A protein surface that mixes aromatic rings with charged groups poses a double problem: a binder must cover the greasy patches while leaving polar atoms with partners or access to water. The target here, an amidohydrolase domain protein from Halobacteria, has such a site.

Target: MSTVIDTHVHPANELFFEQGGESLEHALDYFGKDLSPEPIETTIEKYREWDIDKAVLFALDSRSNTGTPPIPNDWVADVRDEHDLFMGYASVDPHMGRAAREEAVRALEDLDLDGFKFQQAVQGFTPSDRRFDDLWDTLEDLGKPVLFHGGHTGIGAGSPGGDGLMLKHTRPIHIDEVAARHPDLTIIIAHPAWPFHQEQLSVVTHKSNVYMDLSGWLPKYIPDEVIHYAKSRISDKVLFGSDYPMVAPDDWLDDFENLDFDEKTREMILHENAERVFNL

Starting minibinder, 64 residues: SKAEIEFIKNELSFFAQNRNDGGDDDDEEEAEAILAEMDRLIERGGSDEDVAEAERLLEEFKRR

A model of the two together, with the target as the first chain:
């Protein structure tokens, strides 16, 4: 019936666990979460049973900060080519300078990936630091969306020093600066960005080139102010995403039905906004 | 203050959704009951004693 595009999906396989490393293991212990690798074919079967039409699958490259192997851009592209369920986001290690820019160009032009994923706390960088402006200029010229993490992260939670991950990097106010300096760059701030969600709401309201997704939080737990804005002032700027495997999209969608969105706004969040962002 | 309890509520919510969910309905019911109690603490005015109670409830949930 309704088209559903899940704009925030991690591979739930060995690559995800290898890239996450000890910090992911610490987070799973902290929350008491029992999560194990599954083959991508299992994820595909689940998504088909859930009647999800498209899923945006993420690479992630944090080698400079974490020393862990990346989820490779080539692997994401191969999976996207084999299965029409998927779209794919590339990732680059922003600390690698020219090599990062060259990989970004390769990922979009040669691999035909659909955008870029950054997780600033895991990758260890503040996006508004001017040393990254050349990267943002490159991505702006490539014309595909860029997703940044917003707000609190479970990675490193409960560990001494948070495993060296710094929450300061995830404040949406830094995305305000990137959006202002790169006005043709389409940006998505991932998650209700608690506890910095008021910064997020301000940036999304103010900048026409900034969107957000509702992933990583079951709808019943999303802060009320975020839901209020999603129903009204920013309804055309909000995307559905699950954060699979951390949040299951069927659970997300079931909870979403209880929030009493009108039909027009439901269709915008479930697929129409994403179709516009990705030119589908 | 009420704001302090609101922050603790969001922390509980973040913790609950990151815990092993799937087939553990007992954790979900407990989280919802604690969130409802925190709403009552906010309605009472969010005194220092109310904040301490909200913190205690959060820590008990985490230890399960």
């Amino acid at each position: 019936m309704s088209t559903v595009i899940d704009t925030h999906v991690h591979p739930a396989n060995e690559l995800f666990f290898e890239q996450g490393g000890e910090s992911l293991e610490h987070a799973l212990d902290y929350f008491g979460k029992d999560l194990s690798p599954e083959p991508i074919e299992t994820t595909i079967e689940k998504y088909r049973e859930w009647d999800i039409d498209k899923a945006v699958l993420f690479a992630l490259d944090s080698r400079s900060n974490t020393g862990t192997p990346p989820i490779p851009n080539d692997w994401v592209a191969d999976v996207r080519d084999e299965h029409d369920l998927f779209m794919g986001y590339a990732s680059v290690d922003p600390h690698m300078g020219r090599a990062a820019r060259e990989e970004a160009v390769r990922a979009l032009e040669d691999l035909d990936l659909d955008g870029f994923k950054f997780q600033q706390a895991v990758q260890g960088f503040t996006p508004s630091d001017r040393r990254f402006d050349d990267l943002w200029d490159t991505l702006e010229d490539l014309g595909k969306p860029v997703l940044f993490h917003g707000g609190h992260t479970g990675i490193g939670a409960g560990s001494p020093g948070g495993d060296g991950l710094m929450l300061k990097h995830t404040r949406p106010i830094h995305i305000d600066e990137v959006a202002a300096r790169h006005p043709d760059l389409t940006i998505i701030i991932a998650h209700p960005a608690w506890p910095f969600h008021q910064e997020q709401l301000s940036v999304v309201t103010h900048k026409s080139n900034v969107y957000m997704d509702l992933s990583g939080w079951l709808p019943k737990y999303i802060p009320d102010e975020v839901i209020h804005y999603a129903k009204s002032r920013i309804s055309d700027k909000v995307l559905f995403g699950s954060d699979y495997p951390m949040v299951a999209p069927d659970d997300w969608l079931d909870d979403f039905e209880n929030l009493d969105f009108d039909e027009k706004t439901r269709e915008m969040i479930l697929h129409e906004n994403a179709e516009r962002v990705f030119n589908l | 203050s009420k704001a302090e309890i609101e922050f603790i509520k969001n922390e509980l919510s973040f913790f609950a959704q990151n815990r092993n969910d799937g087939g553990d309905d007992d954790d979900e019911e407990e989280a919802e009951a604690i969130l409802a109690e925190m709403d009552r603490l906010i309605e009472r005015g969010g005194s220092d004693e109310d904040v301490a109670e909200a913190e205690r409830l959060l820590e008990e949930f985490k230890r399960r």

Nothing here is measured; all structures and effects on binding are a model's predictions.

## Round 1: F14Y and E32D

What happens with F14Y in the binder's first helix and E32D in its second?

Result: The design ranks about level with the start, which remains the running best. Tyr14 keeps most of the ring's packing, trading contact with target Thr153 for a hydrogen bond to the Gly154 backbone. Asp32 retains the salt bridge to target Lys220 and adds a hydrogen bond to Tyr221.

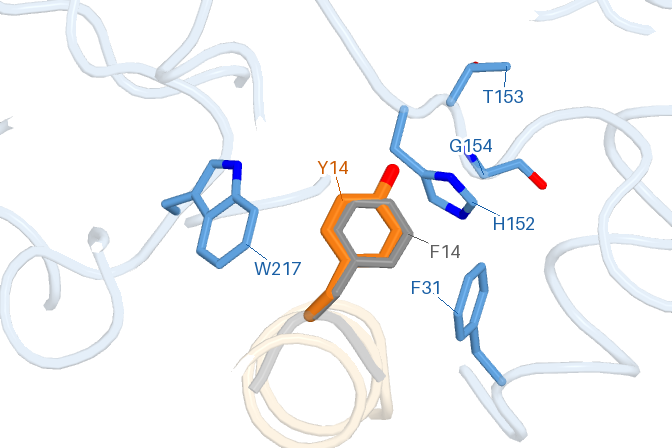
F14Y beside target Phe31, Gly154 and Trp217, with the old side chain gray, the new one orange and target residues blue. Dashes in these pictures mark polar contacts in a single prediction; only those that persist from model to model count as bonds in the text.

## Round 2: F15V and E32Y

How does first-helix F15V fare with E32Y?

Result: Predicted binding is far weaker. The binder cannot be placed reliably, so its new contacts are unknown. Valine removes a ring that lay against target Tyr30 and Phe31, and tyrosine removes a charge paired with Lys220. Either loss could matter.

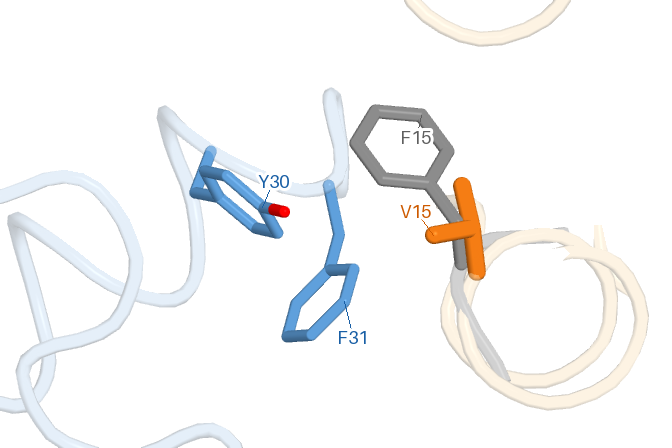
F15V beside target Tyr30 and Phe31.

## Round 3: S13Y and F15L

What do S13Y and F15L do in the first helix?

Result: The pair scores far below the start, again without a trustworthy bound structure. Leucine may poorly replace the flat Phe15 ring, or Tyr13 may crowd target Tyr221, which the small serine touched.

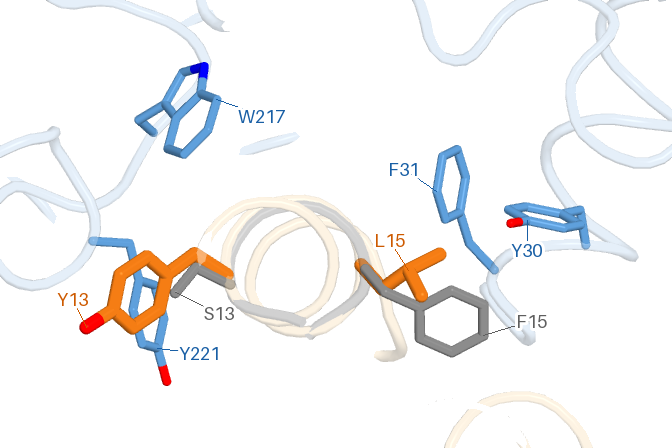
F15L and S13Y with target Tyr30, Phe31, Trp217 and Tyr221.

## Round 4: D21N and E32D

What if E32D accompanies the loop mutation D21N?

Result: Predicted binding is stronger, and this becomes the running best. Neutral Asn21 gives up a salt bridge to target Lys33 but hydrogen-bonds to the backbones of Gly32 and Asp34. Asp32 again engages target Lys220 and Tyr221. An amide can donate hydrogen bonds, which may suit this target loop, though neither mutation is tested alone.

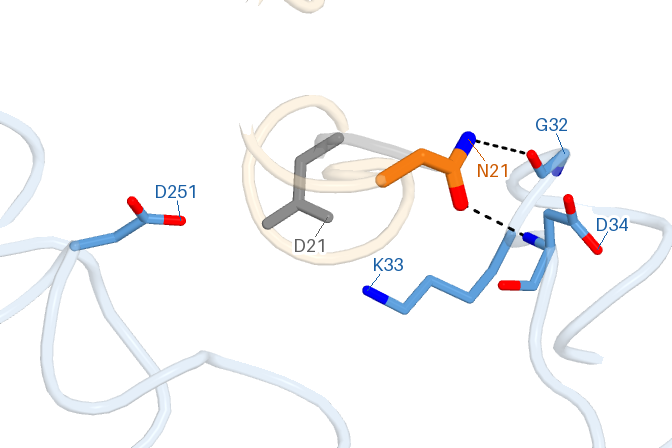
D21N near target Gly32, Lys33 and Asp34.

## Round 5: F7L and L35M

How do first-helix F7L and second-helix L35M compare with the running best?

Result: The design ranks far lower. Phe7 rested on target Trp194 and Pro195, whereas Leu7 finds no lasting contact. Met35 still meets target Tyr221, although binder Gln17 no longer does. Lost aromatic packing seems the likelier cause.

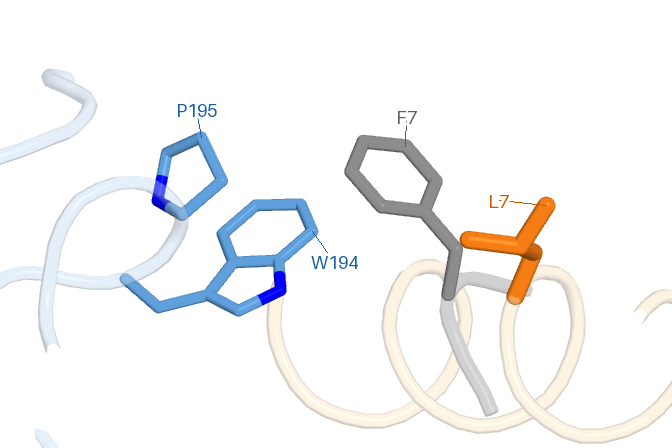
F7L beside target Trp194 and Pro195.

## Round 6: F14Y and D32P

What comes of combining F14Y with D32P?

Result: These mutations are expected to reduce affinity. Tyr14 behaves much as before, while Pro32 only grazes target Lys220 and Tyr221. Binder Glu28 also loses its salt bridge to Lys220, and binder Lys62 its hydrogen bond to target Tyr30. Proline removes a charge and may distort the second helix.

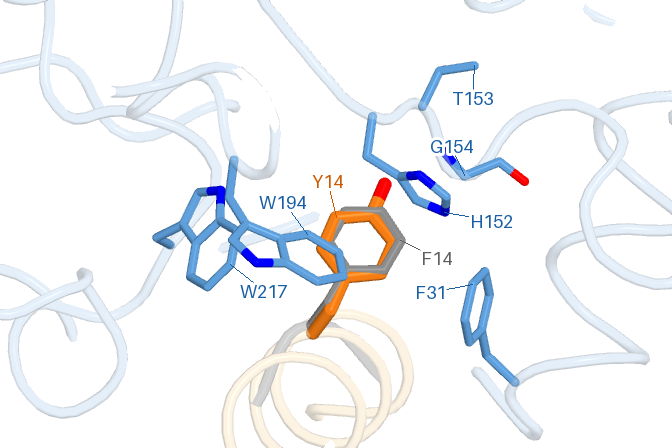
F14Y among target Phe31, His152, Gly154, Trp194 and Trp217.

## Round 7: Q17T and L35V

What do the smaller side chains of Q17T, in the first helix, and L35V bring?

Result: The design scores above the running best and replaces it. Thr17 leaves target Tyr221 but keeps contact with Trp217 and a hydrogen bond to the Leu218 backbone. Val35 still touches Tyr221. Binder Asn18 now reaches target Met246, and binder Glu28 gains a backbone hydrogen bond to Tyr221, while Asn21 lets go of target Gly32 and Lys33. Shorter side chains may let the helices settle differently.

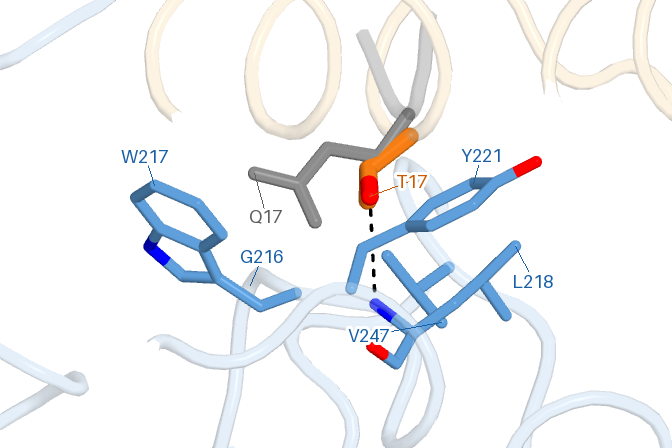
Q17T near target Trp217, Leu218 and Tyr221.

## Round 8: S13Q and N21S

How does the binder respond to S13Q with N21S?

Result: Predicted binding is about unchanged, so neither is kept. Gln13 touches target Trp217 and Tyr221, as serine did. Ser21 exchanges a hydrogen bond to target Asp34 for bonds to Lys33, Ala248 and Asp251. Binder Asn20 and Glu28 lose backbone hydrogen bonds, perhaps offsetting the gains.

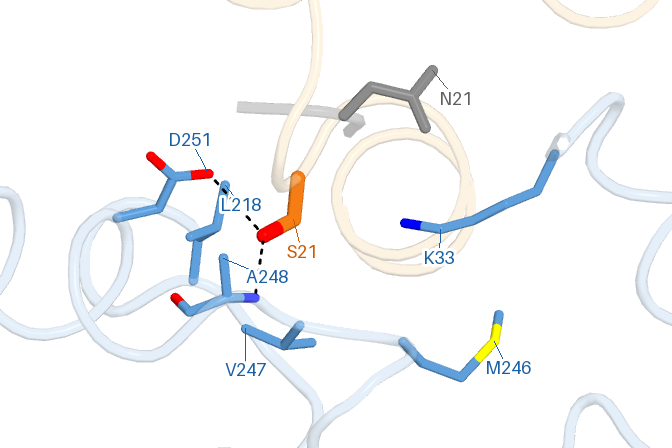
N21S near target Lys33, Ala248 and Asp251, with the old binder laid onto the new pose.

## Round 9: S13Q and T17S

What if S13Q is paired with T17S?

Result: The design scores about the same, and the running best stands. Ser17, which shares threonine's hydroxyl, preserves the contact with target Trp217 and the bond to Leu218. The binder gains contact with target Lys33 but loses some packing at Lys220 and Tyr221.

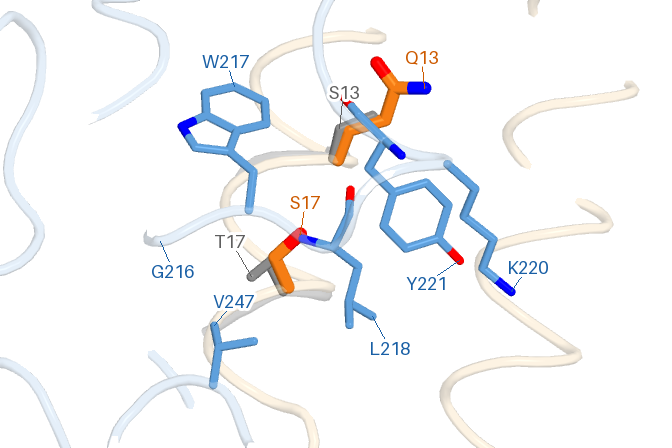
T17S and S13Q beside target Trp217, Leu218 and Tyr221.

## Round 10: S13V and N21Y

Where do S13V and N21Y place the design?

Result: It ranks far lower. Val13 keeps serine's partners, and Tyr21 leaves target Asp34 to lie against Met246 and Val247. Meanwhile, binder Thr17 loses its bond to target Leu218, and binder Glu11 and Ala16 come away from Trp194 and Tyr221. The bulky ring or the branched valine may displace the first helix.

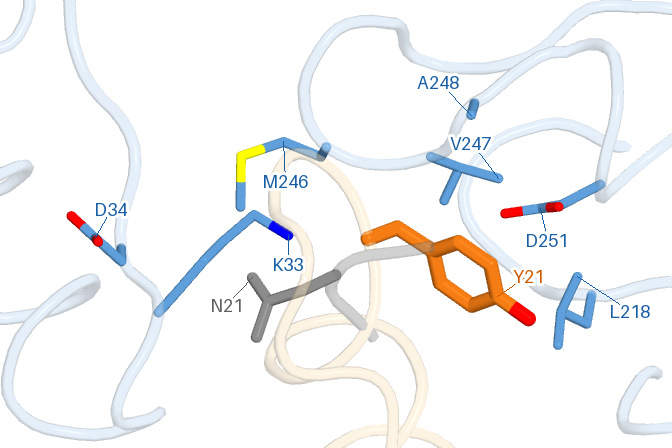
N21Y near target Lys33, Met246 and Val247.

## Round 11: T17M and N18V

What follows when T17M and N18V make adjacent first-helix positions nonpolar?

Result: The pair is predicted to weaken binding greatly. Met17 touches target Trp217 and Tyr221 but lacks the hydrogen bond to Leu218. Val18 keeps target Phe31 and loses Met246. Leaving the Leu218 backbone without its partner may be costly, though Val18 could share the blame.

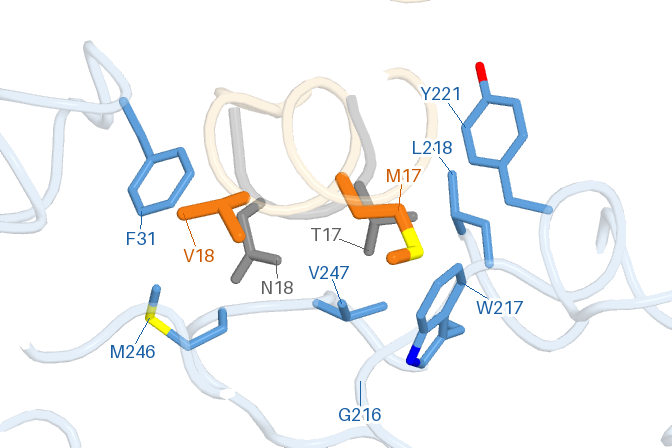
T17M and N18V among target Phe31, Trp217, Leu218 and Met246.

## Round 12: R19F and A31G

What is the effect of first-helix R19F with second-helix A31G?

Result: The design scores below the running best. Phe19 lies against target Phe31 and Gly32, giving up arginine's hydrogen bond to the Phe31 backbone. Binder position 31 hardly meets the target either way, but glycine may loosen its helix. Binder Asn20 and Glu28 also lose backbone hydrogen bonds.

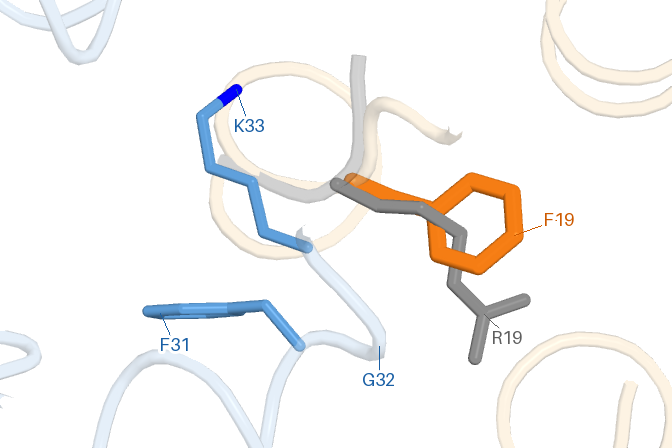
R19F beside target Phe31, Gly32 and Lys33.

## Round 13: S13G and N20I

How does S13G fare alongside the loop mutation N20I?

Result: Together they are expected to enhance affinity, making a new running best. Gly13 only brushes target Trp217 and Tyr221, and Ile20 keeps a backbone hydrogen bond to Lys33. Binder Lys9 gains a salt bridge to target Asp224, while binder Asn21 and Glu28 lose hydrogen bonds. The new charge pair may help, but the contacts do not clearly explain the gain.

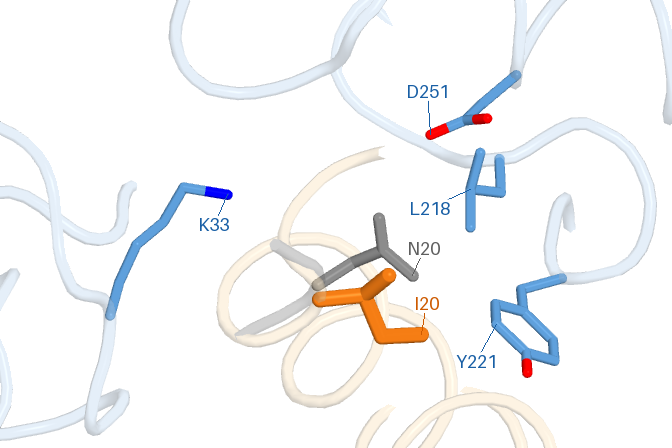
N20I with target Lys33, Leu218, Tyr221 and Asp251.

## Round 14: G13Q and N21S

What do G13Q and N21S do in this setting?

Result: The ranking hardly moves, and the running best stays. Gln13 restores packing on target Trp217 and Tyr221, and Ser21 again bonds to Ala248 and Asp251, while binder Ile20 loses its bond to target Lys33. Extra contacts need not strengthen predicted binding.

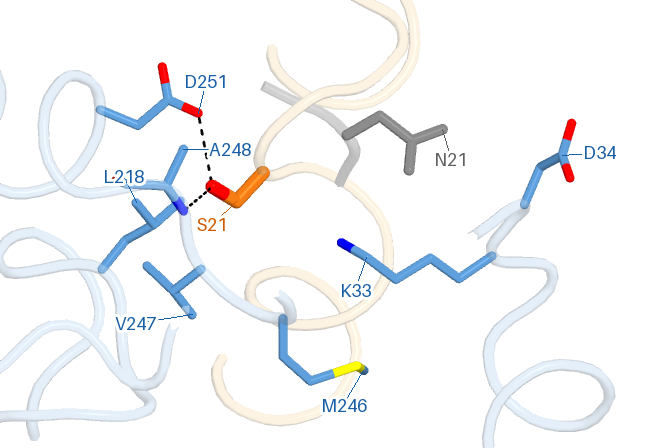
N21S near target Lys33, Val247, Ala248 and Asp251.

## What the target asks of a binder

The overall best comes from round 13. It carries S13G, Q17T, N20I, D21N, E32D and L35V, and ranks far higher than the start, with a confidently predicted interface.

Final design: SKAEIEFIKNELGFFATNRINGGDDDDEEEADAIVAEMDRLIERGGSDEDVAEAERLLEEFKRR

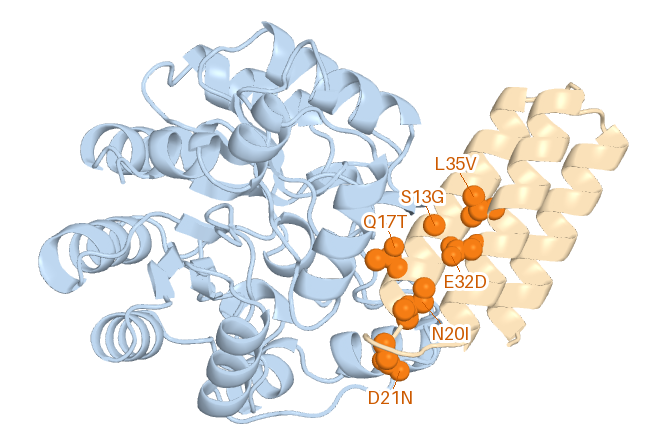
The final complex, with the target pale blue, the binder pale orange and side chains that differ from the start as orange spheres.

The predictions favor an aromatic first helix: Phe7 on target Trp194 and Pro195, Phe14 among target Phe31, His152 and Trp217, and Phe15 on target Tyr30 and Phe31. They also favor a small hydroxyl side chain at binder position 17, bonded to the target's Leu218 backbone, with the binder's Asn18 and Arg19 retained. Acidic residues at binder positions 28 and 32 pair with target Lys220, Val35 meets target Tyr221, and Lys9 pairs with target Asp224.

Binder position 13 accepts glycine, serine or glutamine, and position 21 asparagine or serine. Changes to avoid, each seen only in a paired mutation, include aliphatic replacements for Phe7 or Phe15, nonpolar residues at 17 to 19, tyrosine at 13 or 21, and loss of the acid at 32.